Target, a DUF6881 domain-containing protein from Nostocales: MLLSKTKFKQYCKWFWDESLGGEYDAWGTSTYFLEIGNNRYPIRQIEVYENGNVLFYDSSHCADNYGMLCDKPIQEEDIQEFEINESEFEQVWNTKIPINR

Starting binder, a nanobody: EVQVVESGGGLVQPGGSLRLSCAASGFGDSIAGYAIGWYRQAPGNQHERVAIISTRGDTYYPDSVKGRFTISRDNAKNTGYLQMNSLKSEDTAVYYCATTEYLGARVLESYWGQGTQVTVSS

This is the structural model for those sequences.
Amino acid sequence: MLLSKTKFKQYCKWFWDESLGGEYDAWGTSTYFLEIGNNRYPIRQIEVYENGNVLFYDSSHCADNYGMLCDKPIQEEDIQEFEINESEFEQVWNTKIPINR
Amino acid sequence: EVQVVESGGGLVQPGGSLRLSCAASGFGDSIAGYAIGWYRQAPGNQHERVAIISTRGDTYYPDSVKGRFTISRDNAKNTGYLQMNSLKSEDTAVYYCATTEYLGARVLESYWGQGTQVTVSS
């Protein structure tokens, strides 16, 4: 039996209660939504800030002047503790309008 | 313990080229676990990111340097590079290398060099 790596997708949601500081202090707190792919690497990432700004990253847009898609594996316990379902992730991904296109 | 040192700056005429190097040391395994970025700062300005390369080799350049600057990395030598071609006077700045762990716009860990001066003048 062959196992498909696509069967291991997970989704999580992380809240950061501090701003980025500096010129981004006015953006406020943020909530990160992550789609975790094979070997626990994020493959889609969206950041929703308190002021309404949204940043997104994926394989086609992995870095920009703001930052980049996290390119290290996420620990399994961090994924599981904050896990959300696919529909919650997809709602955010498809309805928020990012500023970093 | 961790050190990042830039080299390769200097005085060059418009249209010329320079290659900057970013030598890293003091990391446990290697520079391979970090994104490498090049930044520049002219007097009176904030840092501008001019190139970044991920651990997987994905690159980003702002429009001001796209097509003229090329970032690369040699993980075996713990070194990053910035090839700067078709230099213009507005490229004059101190150039900094940084090794950084990102989560989106959030910087989790970063190590910076002291900078190397690039001056583009006739």

The site on the target combines strand residues, including Trp16, Tyr32 and Glu47, with two loop stretches, Glu18 to Leu20 and Cys62 to Ile74. The binder's CDR2 lies along the longer stretch, while CDR3 touches both and reaches the strands. Numbering is sequential along each chain and follows no antibody scheme. Every structure, gain, loss and tie here is a computational estimate, not a measurement. Each mutant is compared with the best design so far, called the reference.

The first mutant pairs S54Y and Y60H in CDR2. Ser54 only grazes the target's Met68 and Asp71, while Tyr60 rests on Ala63, Asp64 and Asn65. The binder with both edits is predicted to outbind the start by a wide margin and becomes the reference. Tyr54 covers the target's Ala63, Asp64, Gly67 and Met68 and hydrogen-bonds to the Asp64 backbone, while His60 touches Asp64. The new ring at 54 plausibly fills space that serine leaves empty, but neither edit can be credited alone.

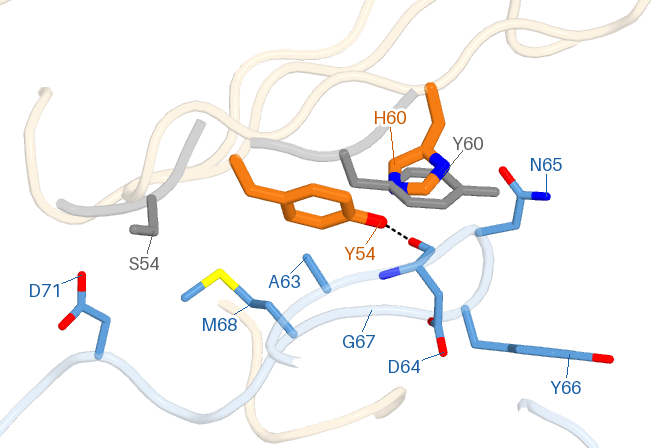
S54Y and Y60H beside target Ala63 to Met68, with old side chains gray, new ones orange and target residues blue. These views use one predicted model apiece and draw its polar contacts as dashes; the discussion ignores those that don't recur across predictions.

R56K changes a CDR2 arginine that touches the target's Cys62, forms a salt bridge with Asp71 and hydrogen-bonds to the Leu69 backbone. With the reference as the baseline, the edit lowers predicted affinity. Lys56 merely brushes Asp71. Positive charge alone seems insufficient, probably because arginine's broad guanidinium group can engage several partners at once.

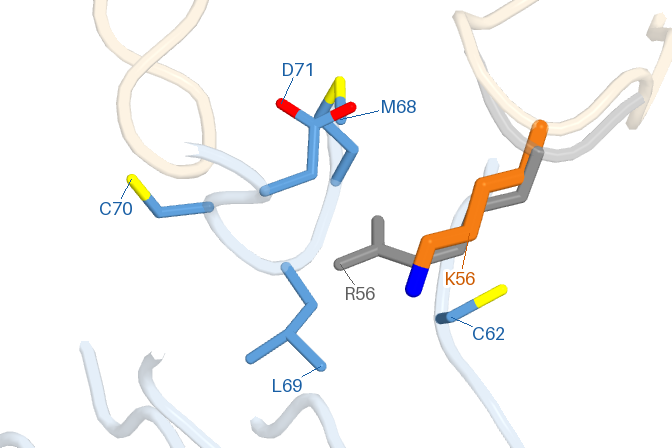
R56K near target Cys62, Leu69 and Asp71.

Y102I and R106S come together in CDR3. Tyr102 lies against the target's Gly67 and Met68; Arg106 lies against Trp16, Leu20 and Tyr32 and hydrogen-bonds to Ser30 and the Glu18 backbone. The binder bearing both falls far short of the reference in modelled binding. No reliable complex emerges, so the cost cannot be divided between the two smaller side chains.

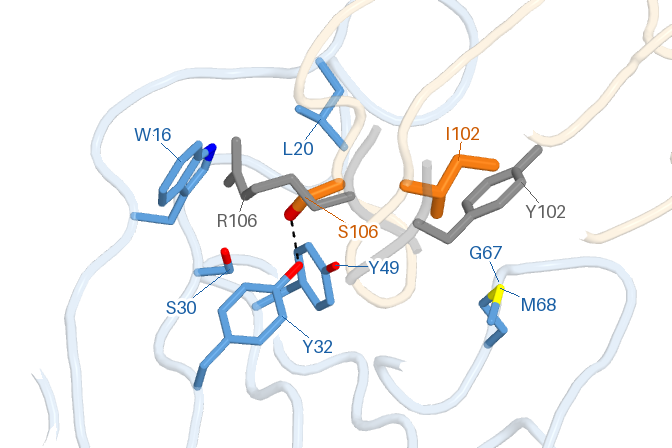
Y102I and R106S with target Trp16, Leu20, Tyr32, Gly67 and Met68.

Consider T55Y, at a CDR2 threonine that touches the target's Met68 and hydrogen-bonds to Asp71. Predicted binding is greatly diminished by it. The binder's placement becomes uncertain, but a reasonable inference is that a large ring does not fit where a short hydroxyl side chain does.

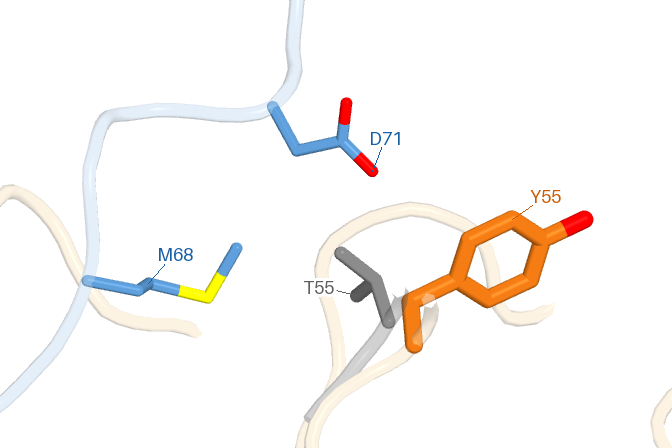
T55Y beside target Met68 and Asp71.

T55S changes the same threonine, now alongside A105R in CDR3. Ala105 sits against the target's Tyr66 and bonds to Glu47 through its own backbone. It seems from the prediction that this pair is highly unfavorable to binding. There is no dependable structure to inspect; arginine may crowd the site, though the methyl lost at 55 could also matter.

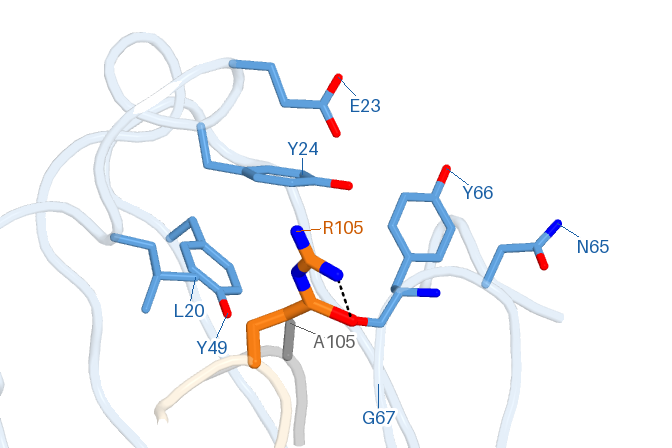
A105R among target Leu20, Tyr24, Tyr49 and Tyr66.

A105V changes that alanine again, together with D58V, at a CDR2 aspartate resting on the target's Ala63. The pair is a large loss for computed binding. The complex cannot be modelled with confidence. Branching next to the backbone at 105 may be awkward, but the two edits are not separated.

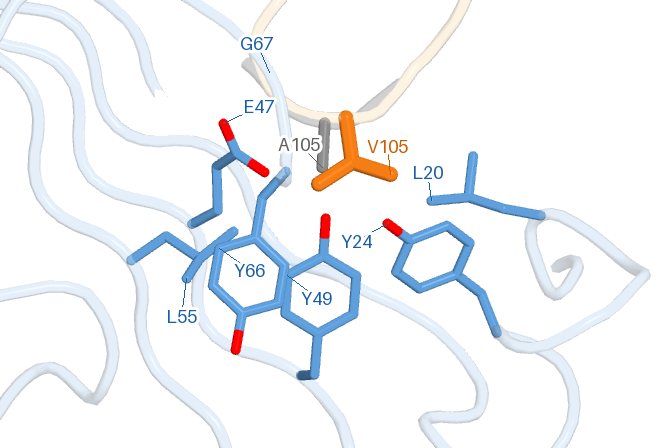
A105V among target Glu47, Tyr49, Leu55 and Tyr66.

L103F alters a CDR3 leucine nestled among the target's Trp14, Trp16, Tyr32 and Cys70. The binder with L103F is predicted to outbind the reference, and the edit is carried forward. Phe103 keeps those neighbors, reaches Leu34 and Ile74, and makes a backbone hydrogen bond to Tyr32. The larger, flat side chain probably fills this aromatic, hydrophobic pocket more completely.

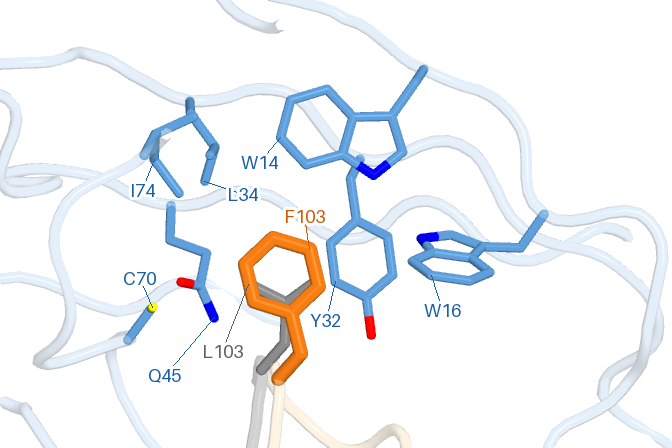
L103F with target Trp14, Trp16, Tyr32, Leu34, Cys70 and Ile74.

Y54D and G104E affect CDR2 and CDR3 respectively. Tyr54 spreads over the target loop from Ala63 to Met68, and Gly104 shares a main-chain hydrogen bond with Met68. Against the reference, the pair sharply lowers expected affinity. No trustworthy pose results. Losing the ring and losing the glycine, each to an acid, are both plausible causes.

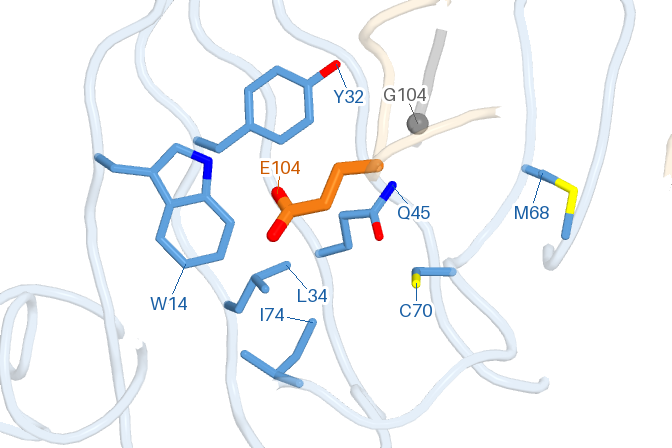
G104E, laid onto the earlier design's pose, near target Tyr32, Gln45 and Met68.

G33D replaces a CDR1 glycine whose backbone hydrogen-bonds to the target's Lys72. The binder bearing it is predicted to perform much like the reference, which keeps Gly33. Asp33 leans on Lys72, but the hydrogen bond goes and no salt bridge appears, so one modest contact may simply replace another.

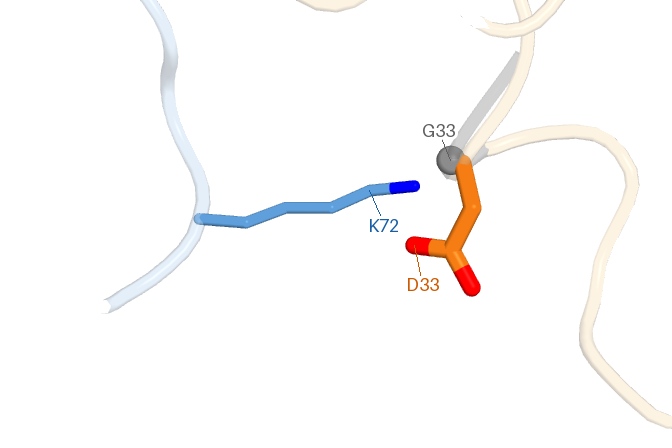
G33D beside target Lys72.

Here R56M is examined. In the current reference, Arg56 touches the target's Cys62, Leu69 and Asp71 and hydrogen-bonds to the backbones of Leu69 and Cys70. Modelled binding is diminished by the edit. Met56 makes no lasting contact with the target. Taken with lysine, this suggests that neither length nor charge substitutes for arginine's array of hydrogen-bond donors.

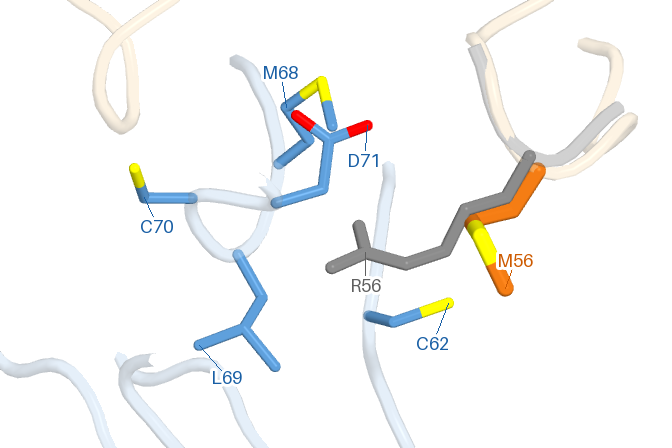
R56M near target Cys62, Leu69, Cys70 and Asp71.

H60V changes the CDR2 histidine, which now lies against the target's Asp64 and Asn65. Placed in the reference, it appears favorable to predicted binding, and it is kept. Val60 touches the same residues, while the binder's Tyr54 loses its packing against Asp64. A compact side chain may sit more comfortably here, but the contacts do not explain the gain.

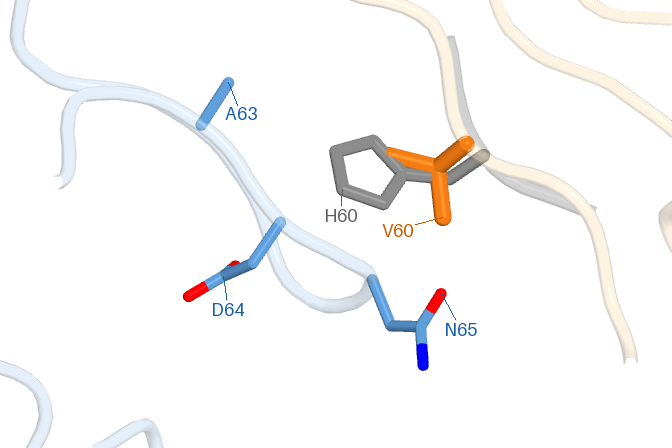
H60V beside target Ala63, Asp64 and Asn65.

G104E now comes alone, at the glycine whose main chain pairs with the target's Met68. It is a large loss for predicted binding. No convincing complex forms in the model. Such a close backbone approach probably leaves little room for a long, charged side chain, and this edit could by itself account for its earlier result with Y54D.

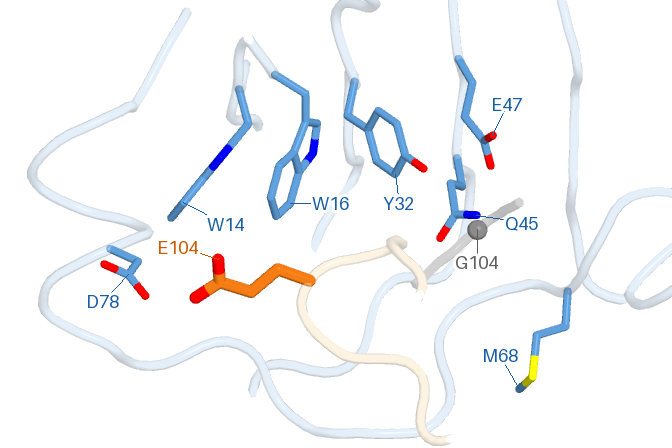
G104E, laid onto the earlier design's pose, near target Tyr32, Gln45, Glu47 and Met68.

A105M lengthens the CDR3 alanine that meets the target's Tyr66 and Glu47. The binder with A105M is expected to underperform the reference by far. Yet Met105 reaches widely, to the target's Leu20, Tyr24, Trp27, Tyr49, Leu55 and Tyr66. Its backbone bond switches from Glu47 to Tyr32, the binder's Gly104 loses its bond to Met68, Tyr102 leaves Met68, and Phe103 leaves Ile74. The likely reading is that bulk pushes CDR3 out of position, which would also fit the arginine and valine mutants. Added contacts at one residue can come at its neighbors' expense.

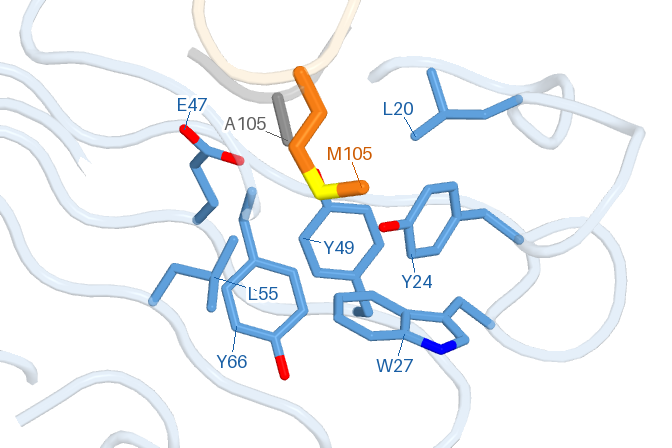
A105M among target Leu20, Tyr24, Trp27, Tyr49, Leu55 and Tyr66.

Y54N and F103M replace two rings. Tyr54 covers the target's Ala63, Gly67 and Met68 and bonds to the Asp64 backbone; Phe103 sits among Trp16, Tyr32, Leu34, Cys70 and Ile74. The binder bearing both ranks far below the reference in computed binding. Its pose is too uncertain to read, and lost aromatic packing at either position could be responsible.

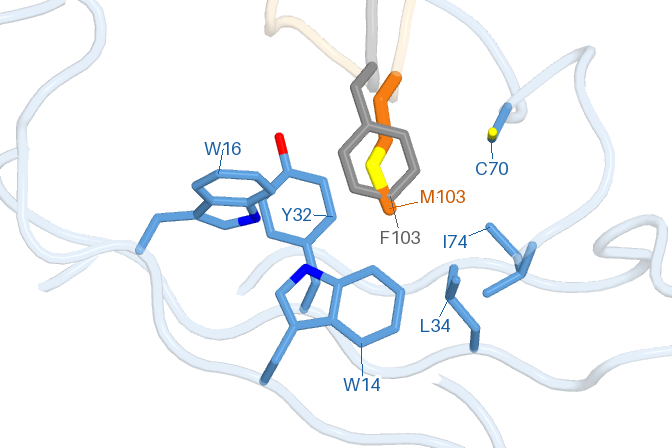
F103M with target Trp16, Tyr32, Leu34, Cys70 and Ile74.

Take D58E, which extends the CDR2 aspartate beside the target's Ala63 by one methylene. Predicted binding is essentially unaffected, so Asp58 stays. Glu58 touches Cys62 as well as Ala63, but neither acid forms a salt bridge, which may be why length matters little.

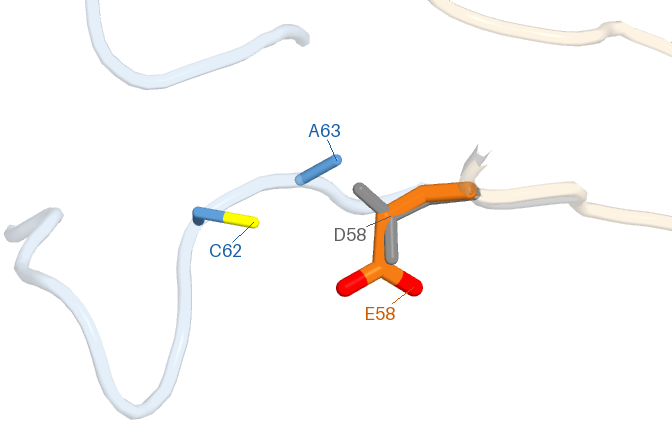
D58E beside target Cys62 and Ala63.

R106P changes the CDR3 arginine that lies on the target's Trp16 and Leu20, hydrogen-bonds to the Glu18 backbone and uses its own backbone to bond with Tyr32. Relative to the reference, the edit steeply lowers modelled affinity. The binder cannot be placed reliably. Proline lacks arginine's reach, has no amide hydrogen and restricts the backbone, any of which could disrupt this loop.

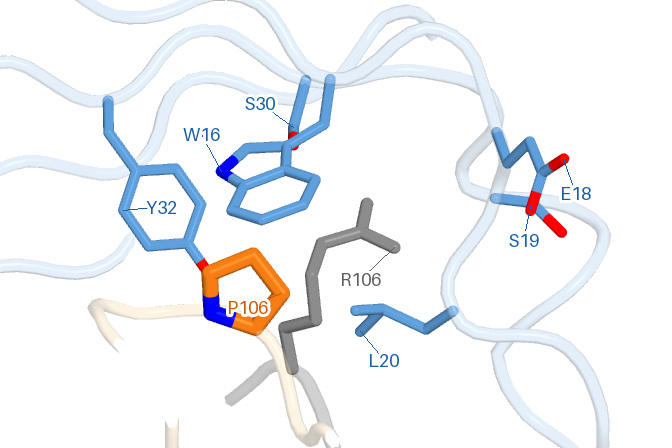
R106P, laid onto the earlier design's pose, near target Trp16, Glu18, Leu20 and Tyr32.

The best design of the series carries S54Y, Y60V (by way of histidine) and L103F, and is predicted to bind far better than the start, in a confidently modelled complex: EVQVVESGGGLVQPGGSLRLSCAASGFGDSIAGYAIGWYRQAPGNQHERVAIIYTRGDTVYPDSVKGRFTISRDNAKNTGYLQMNSLKSEDTAVYYCATTEYFGARVLESYWGQGTQVTVSS

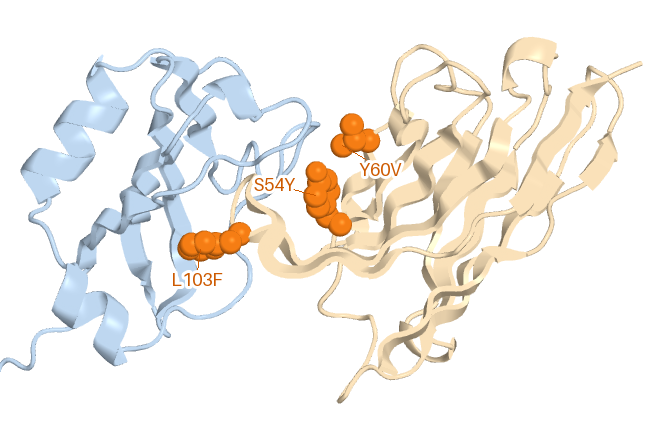
The whole final complex, with the target pale blue, the binder pale orange and side chains that differ from the start as orange spheres.

The predictions favor a binder that holds this target with both CDR2 and CDR3. In CDR2, they favor tyrosine at 54 over the target's Ala63 to Met68 loop, although it is never varied alone, a small hydrogen-bonding threonine at 55 by Asp71, arginine at 56 to reach the backbones of Leu69 and Cys70, and valine over histidine at 60. In CDR3, they favor phenylalanine at 103 in the hydrophobic pocket, then glycine and alanine at 104 and 105, whose small size seems to let the backbone bond to the target's Met68 and Glu47, and arginine at 106 across Trp16 and Leu20.

Aspartate at binder position 33 and glutamate at 58 make little predicted difference. The changes to avoid are a large ring at 55, lysine or methionine at 56, glutamate at 104, bulk at 105 and proline at 106.